How does a nanobody grip a surface where charged side chains, greasy patches and exposed backbone lie side by side? Burying nonpolar groups pays, but polar groups stripped of water need new partners. That is the problem posed by this helix-and-strand site on an anti-anti-sigma factor from Streptomyces. All structures and binding outcomes here come from a model; none is measured.

Target sequence: MRTRGIWERALERAVREGEDVYYLELSALTFVDVAGAGALADAARNLGGQRRLVLDRPPDALPRILDLLWPGLPGIEVRTS

Starting nanobody: QVQLQESGGGLVQSGGSLRLSCAASRNILSYDTIGWYRQAPGNQRELVASITNGGSTDYVDSVKGRFTISRDIAENTVYLQMNSLNPEDTAVYYCKGREPEEYFYLLYWGKGTQVTVSS

Backbone model:
């Protein structure tokens, strides 16, 4: 299964529901590809400046991909533990 | 767009009681777990009590026998009855809902309600 589609649906819901901080608990997710990370980065840029996505326990690859390809991306907070 | 909103906090003397309410904007059964957490200044937010979709409850040891979590499904509200309060119960109390998705959970937090217990 491609993770991009799952991410896009989850992010679309997060943005639509209008919370100031939106929490995703990701410990069950084992894989993220670059397309999925890009969708997340695009959503973060479109959040409206005051909103944040908090990612709890993402796959290790995700923070690395974001740091490499989208350095300094606002609107995303990663929590590993 | 607040999904969960707490109320019922306030100032109470030691030995007193308060009832907290967490009103949900959606059906509370959509959450597999709803819980009360608290955070005193300088501390991490800690679980106090939880109730599952099926109605099973759990409590941290320090509140067993004093606090009761309950719900009213028709009113989309979860309650925390707090009895025999002591100053160590002073904290901001937060309601949290956990909604399952296929590969992750969505966590919804209320904004919190202050409980202050004086000696």

Numbering is sequential along each chain, not by an antibody scheme. The binder's third complementarity-determining loop (CDR3) supplies most contacts, pairing its backbone at 105 and 107 with the target strand. Each mutant is made from and compared with the parent, the best design so far.

## Mutant 1

Q: What does p.Tyr105Lys/p.Leu107Ala do in CDR3?

A: Predicted affinity falls. In the parent, binder Tyr105 and Leu107 form backbone hydrogen bonds with target Glu25 and Tyr23, respectively, and pack against that strand. The mutant has no reliable pose. Lysine could attract the glutamate, but losing ring and leucine surface may cost more.

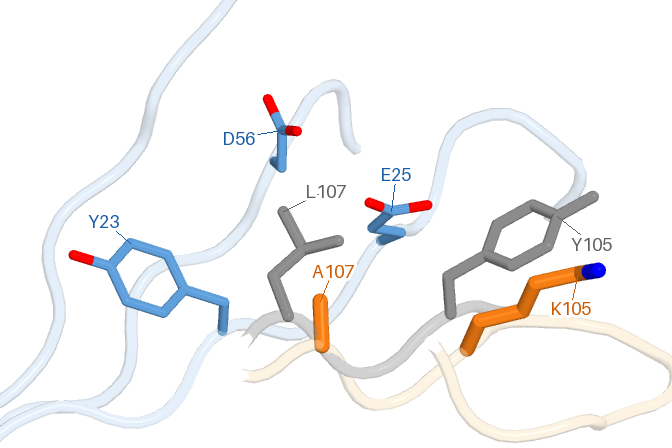
Replacements p.Tyr105Lys/p.Leu107Ala near target Tyr23 and Glu25, with old side chains gray, new ones orange and target residues blue. Throughout, dashed lines are the polar contacts of just the one model drawn; some don't hold up in repeat predictions, and the text doesn't count them.

## Mutant 2

Q: How does p.Phe104Leu/p.Tyr108Asn fare?

A: The calculation disfavors it. Binder Phe104 normally rests on target Ile6, Leu24 and Leu26, while binder Tyr108 hydrogen-bonds to target Glu17 and Tyr22. Both new side chains are smaller and may fall short, though the mutant's placement is too uncertain to tell.

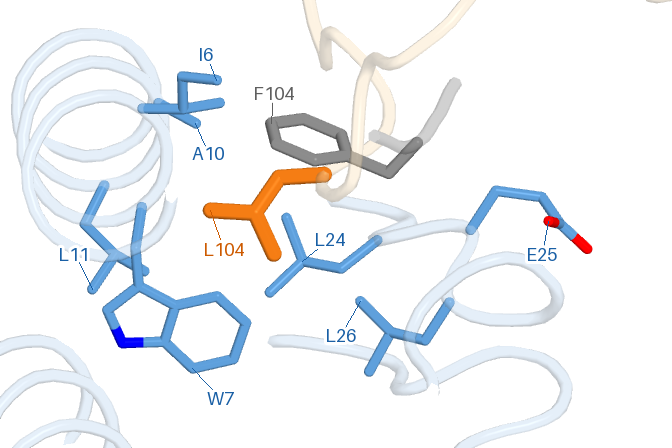
Replacement p.Phe104Leu near target Ile6, Leu24 and Leu26.

## Mutant 3

Q: What follows from p.Tyr105His/p.Tyr108Leu?

A: Predicted affinity drops. Histidine offers target Glu25 a smaller, more polar ring, and leucine lacks the hydroxyl that tyrosine can offer target Glu17 and Tyr22. Either could matter; no dependable complex emerges to distinguish them.

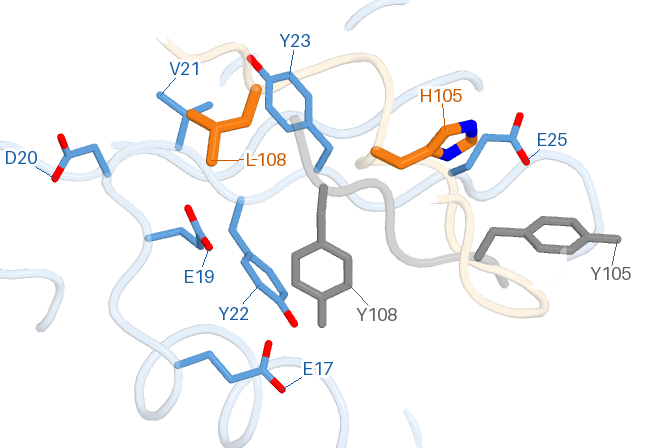
Replacements p.Tyr105His/p.Tyr108Leu on the parent's pose, near target Glu17, Tyr22 and Glu25.

## Mutant 4

Q: Is p.Tyr103Ser/p.Tyr105Arg favored or disfavored?

A: It is disfavored by the calculation. The parent's Tyr103 covers target Met1 and Ile6, a nonpolar patch that serine is probably too small to shield. Arginine at 105 could pair with target Glu25, but the model cannot place this binder convincingly.

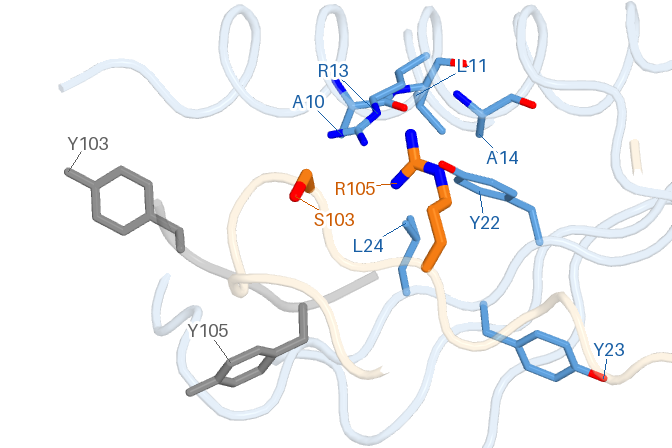
Replacements p.Tyr103Ser/p.Tyr105Arg on the parent's pose, with target Arg13, Tyr22 and Leu24.

## Mutant 5

Q: What happens with p.Tyr103Ser/p.Leu106Thr?

A: Predicted affinity declines, and the docking is uncertain. Binder Leu106 lies between helix and strand in the parent, against target Arg13, Tyr22 and Leu24. Threonine is shorter and more polar, so it may compound the loss of the ring at 103.

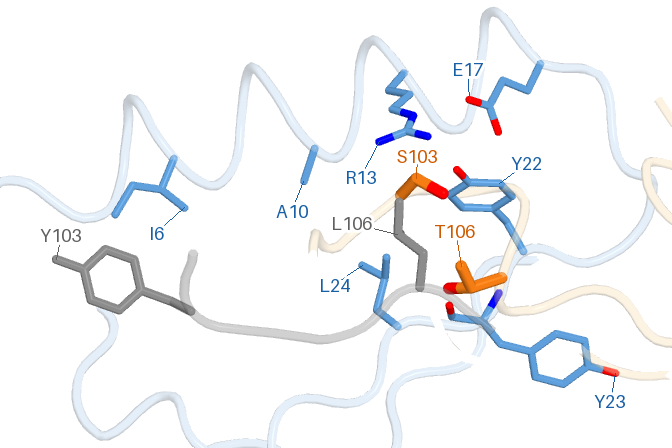
Replacements p.Tyr103Ser/p.Leu106Thr on the parent's pose, near target Ile6, Arg13 and Leu24.

## Mutant 6

Q: How does p.Phe104Gln/p.Leu107Ser compare?

A: The calculation prefers the parent. Glutamine would bring an amide to the greasy target Ile6, Leu24 and Leu26, and serine would leave target Tyr23 less covered. Poorer nonpolar packing is plausible, although no trustworthy pose confirms it.

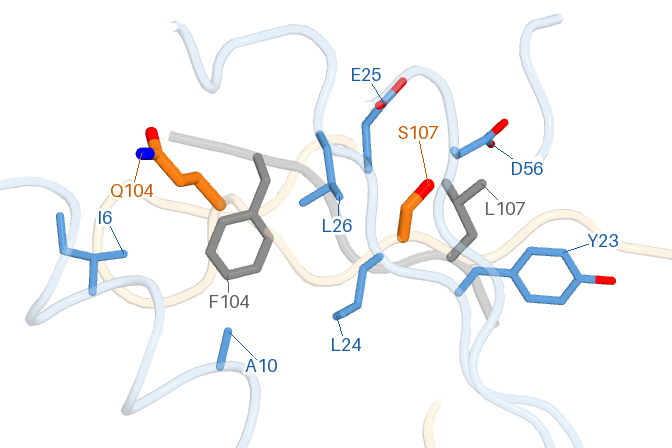
Replacements p.Phe104Gln/p.Leu107Ser near target Ile6, Tyr23, Leu24 and Leu26.

## Mutant 7

Q: What is the effect of p.Tyr105Phe/p.Leu106Asn?

A: Predicted affinity falls. Phenylalanine keeps a ring for target Glu25, whereas asparagine would put a polar amide against target Tyr22 and Leu24. The latter seems the harsher change, but the binding geometry is unresolved and neither replacement is isolated.

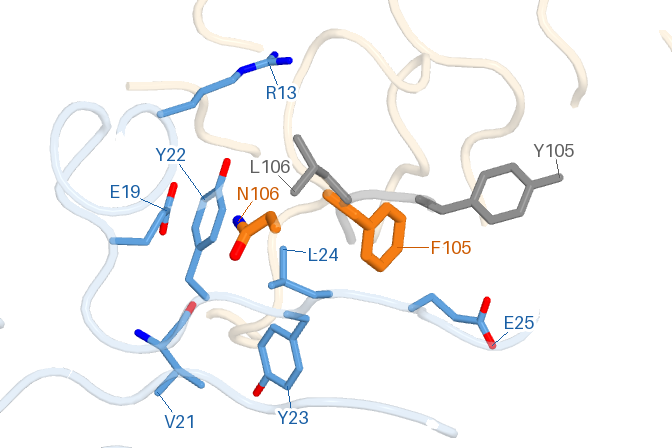
Replacements p.Tyr105Phe/p.Leu106Asn on the parent's pose, near target Tyr22, Leu24 and Glu25.

## Mutant 8

Q: What about p.Tyr105Gly/p.Leu106Asp?

A: This pair is disfavored by the calculation and yields no credible pose. Glycine may loosen the backbone that pairs with target Glu25. Aspartate might attract target Arg13, but burying its charge beside target Leu24 is probably costly.

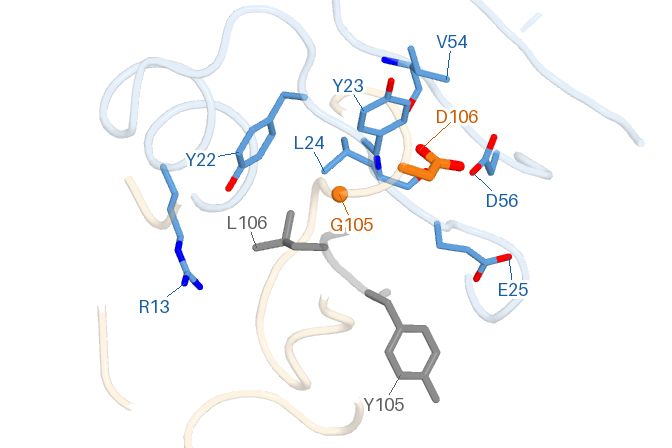
Replacements p.Tyr105Gly/p.Leu106Asp on the parent's pose, near target Arg13, Leu24 and Glu25.

## Mutant 9

Q: How does p.Glu101Met/p.Tyr105Phe fare?

A: Predicted affinity rises, and this becomes the parent. Binder residue 101 trades a salt bridge with target Arg13 for packing against target Arg9 and Ala10. Phe105 keeps the backbone bond to target Glu25 but loses the packing there. Binder Phe104 shifts from target Ile6 to Trp7, and binder Leu106 from target Arg13 to Ala10. Nonpolar contact with the helix may outweigh the salt bridge, though the replacements share the credit.

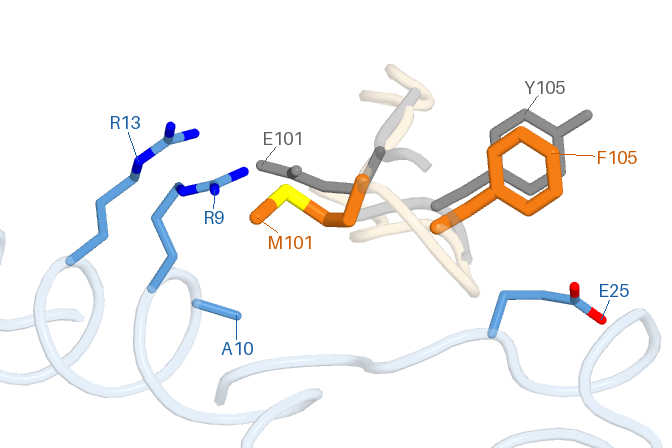
Replacements p.Glu101Met/p.Tyr105Phe near target Arg9, Ala10, Arg13 and Glu25.

## Mutant 10

Q: What does p.Arg26Phe/p.Phe104His, spanning CDR1 and CDR3, do?

A: Predicted affinity falls sharply, with no reliable docking. In the parent, binder Arg26 forms a salt bridge with target Glu17, despite lying near the like-charged target Arg13. Phenylalanine cannot make that bridge, and histidine may be too polar for the pocket of target Trp7, Ala10, Leu24 and Leu26.

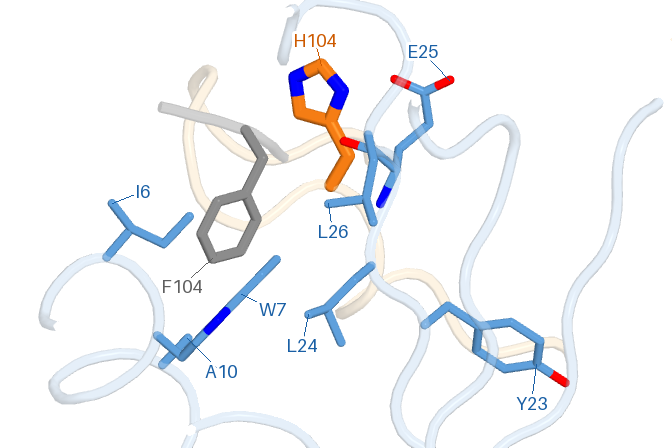
Replacement p.Phe104His on the parent's pose, near target Trp7, Ala10, Leu24 and Leu26.

## Mutant 11

Q: What comes of p.Phe105Tyr/p.Leu107Val?

A: The calculation favors it, and both replacements carry forward. The backbone bonds to the strand persist, and binder Val107 still contacts target Tyr23 while leaving target Glu25. Binder Gln1 gains a backbone hydrogen bond with target Glu17, against which binder Gln3 now packs. Valine's preference for strands may help, but the restored tyrosine could also contribute.

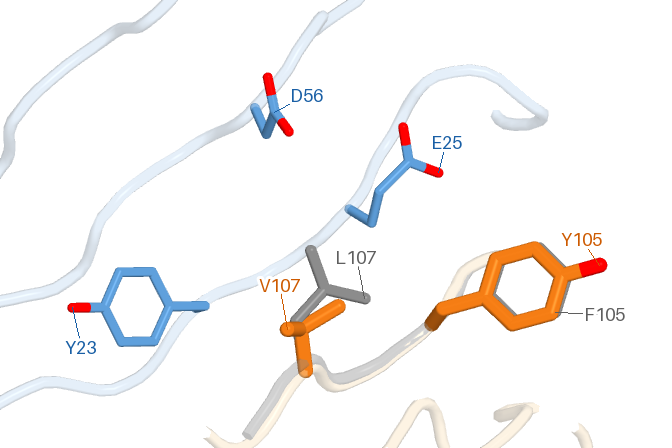
Replacements p.Phe105Tyr/p.Leu107Val near target Tyr23 and Glu25.

## Mutant 12

Q: How does p.Phe104Leu/p.Tyr105Gly compare?

A: It is strongly disfavored by the calculation, and its position on the target is undetermined. Leucine may underfill the pocket at target Trp7, Ala10, Leu24 and Leu26, while glycine may destabilize the adjacent pairing with target Glu25.

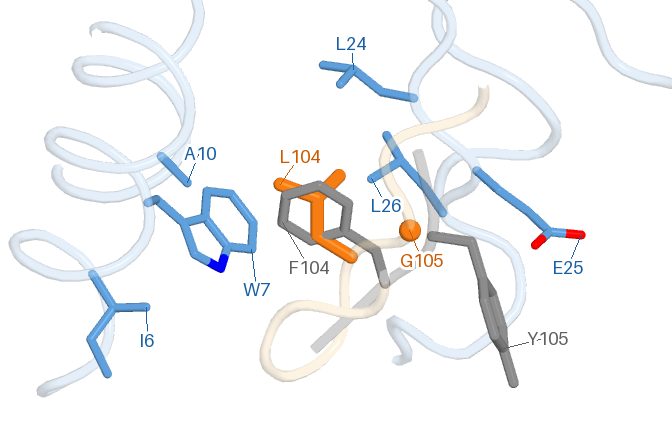
Replacements p.Phe104Leu/p.Tyr105Gly near target Trp7, Leu24, Glu25 and Leu26.

## Mutant 13

Q: What happens with p.Glu99Gln/p.Tyr103Leu?

A: Predicted affinity goes down. At binder position 99, a hydrogen bond replaces the salt bridge to target Arg13, and binder Leu103 keeps target Ile6 but loses Met1. Binder Glu102 gains a salt bridge with target Arg9, yet binder Gln1 loses its bond to target Glu17 and binder Leu106 leaves target Ala10. These scattered losses may outweigh the gains.

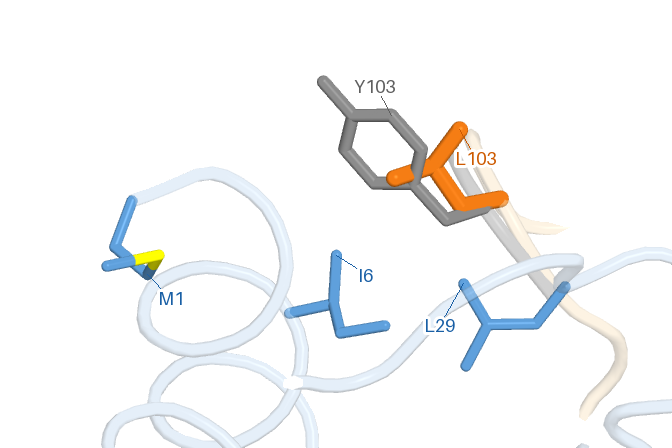
Replacement p.Tyr103Leu near target Met1, Ile6 and Leu29.

## Mutant 14

Q: Which way does p.Arg26Leu/p.Leu106Ala go?

A: The calculation disfavors it. Binder Leu26 still lies against target Arg13 and removes the repulsion from target Arg13 and Arg16, but forfeits the salt bridge to target Glu17. Binder Gln1 loses its bond there too. Ala106 only grazes the strand, where leucine packed against target Ala10 and Leu24. Either replacement could be responsible.

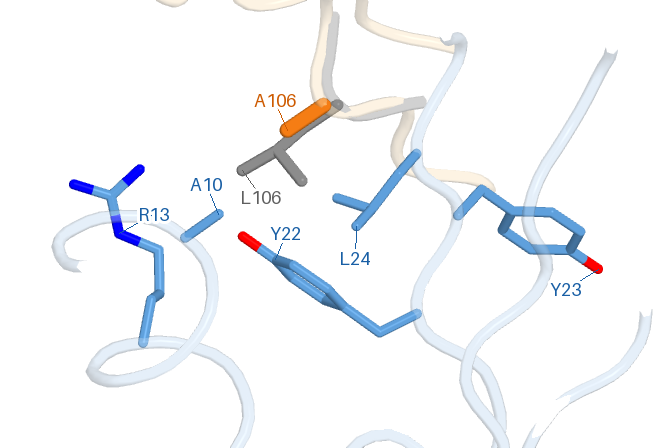
Replacement p.Leu106Ala near target Ala10, Tyr22 and Leu24.

## Mutant 15

Q: What is the effect of p.Leu106Val/p.Tyr108Ser?

A: Predicted affinity is about unchanged, and the parent stays. Binder Val106 merely brushes target Ala10 and Leu24. Binder Ser108 gives up the hydrogen bond to target Glu17 and the packing on target Tyr22. The contacts do not explain this tolerance, which cautions against calling either original side chain essential.

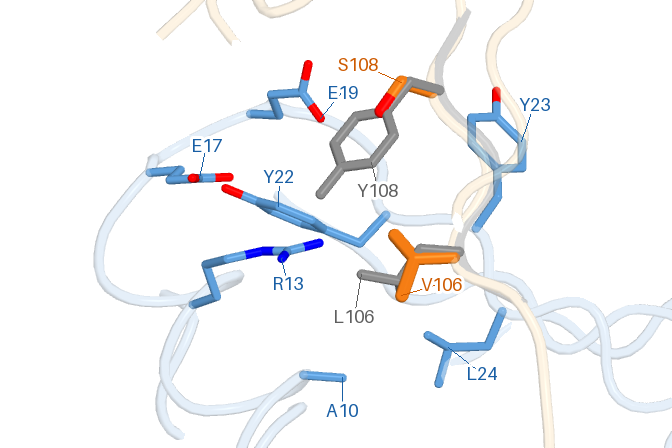
Replacements p.Leu106Val/p.Tyr108Ser near target Ala10, Glu17, Tyr22 and Leu24.

## Mutant 16

Q: How does p.Leu106His/p.Val107Leu fare?

A: Predicted affinity falls steeply. Binder His106 contacts target Tyr22 and Leu24 instead of Ala10 and Leu24, and binder Gln1 loses its bond to target Glu17. Leu107 keeps the backbone pairing and regains target Glu25. Since earlier parents carry that leucine, a polar ring between helix and strand is the likelier cause, though the contacts hardly explain so large a drop.

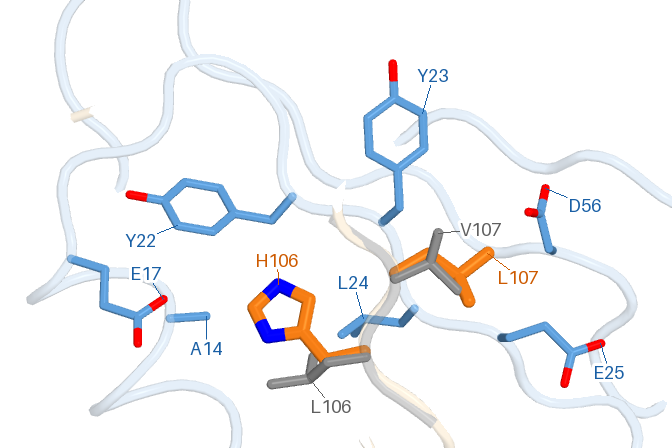
Replacements p.Leu106His/p.Val107Leu near target Tyr22, Tyr23, Leu24 and Glu25.

## Mutant 17

Q: What does p.Arg26Tyr/p.Glu99Gln do?

A: It is favored by the calculation and becomes the parent. Binder Tyr26 packs against and hydrogen-bonds to both target Arg13 and Glu17, exchanging arginine's salt bridge and charge repulsion for neutral contacts. Binder Gln99 and Tyr108 also hydrogen-bond to target Arg13, while binder Phe104 and Leu106 lose their packing on target Leu24. This polar network plausibly explains the gain. Gln99 also appears in the disfavored mutant 13, which points toward Tyr26 without isolating it.

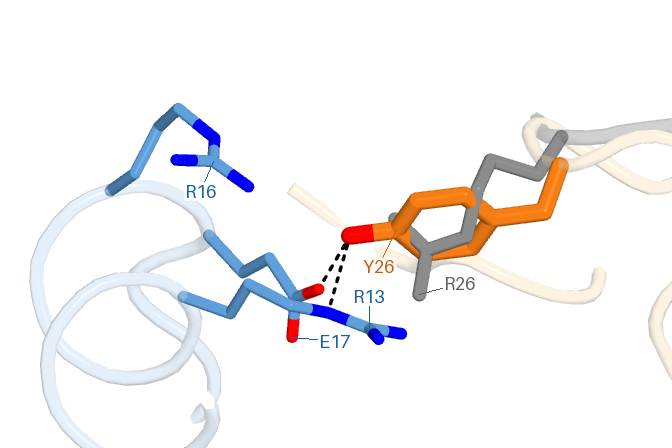
Replacement p.Arg26Tyr near target Arg13, Arg16 and Glu17.

## The resulting design

The best design carries p.Arg26Tyr/p.Glu99Gln/p.Glu101Met/p.Leu107Val. Its predicted affinity is far above the starting nanobody's, and its modelled interface is moderately confident.

Final sequence: QVQLQESGGGLVQSGGSLRLSCAASYNILSYDTIGWYRQAPGNQRELVASITNGGSTDYVDSVKGRFTISRDIAENTVYLQMNSLNPEDTAVYYCKGRQPMEYFYLVYWGKGTQVTVSS

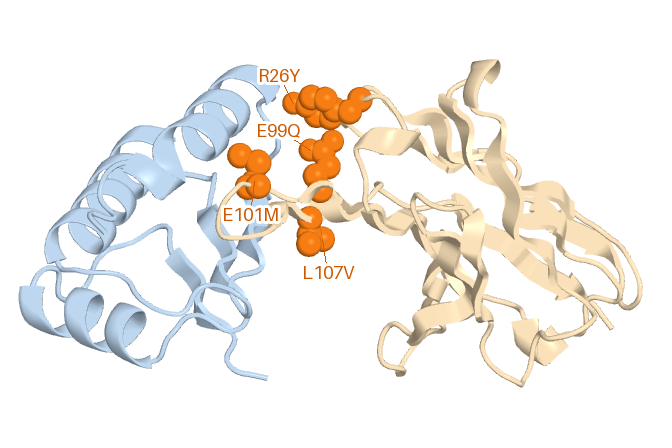
The final complex, with the target pale blue, the binder pale orange and side chains that differ from the start as orange spheres.

## What this target wants

Because replacements come in pairs, preferences at single positions are inferences. Along the target strand, the predictions favor backbone pairing from binder 105 and 107 to target Glu25 and Tyr23, with an aromatic tyrosine or phenylalanine at 105 and a nonpolar residue such as valine at 107. Binder Trp109 adds packing on target Tyr23.

Along the helix, they favor nonpolar surface from the binder: Met101 against target Arg9 and Ala10, Tyr103 over target Met1 and Ile6, and Phe104 among target Trp7, Ala10 and Leu26. Every mutant replacing 103 or 104 is disfavored. Binder position 106 suits leucine and tolerates valine in one pairing.

At target Arg13 and Glu17, the predictions favor neutral hydrogen-bonding partners: binder Tyr26 and Gln99, supported by Gln1 and the apparently more dispensable Tyr108. They argue against smaller or polar residues at binder 103 and 104, glycine or positive charge at 105, polar or charged groups at 106, and alanine or serine at 107.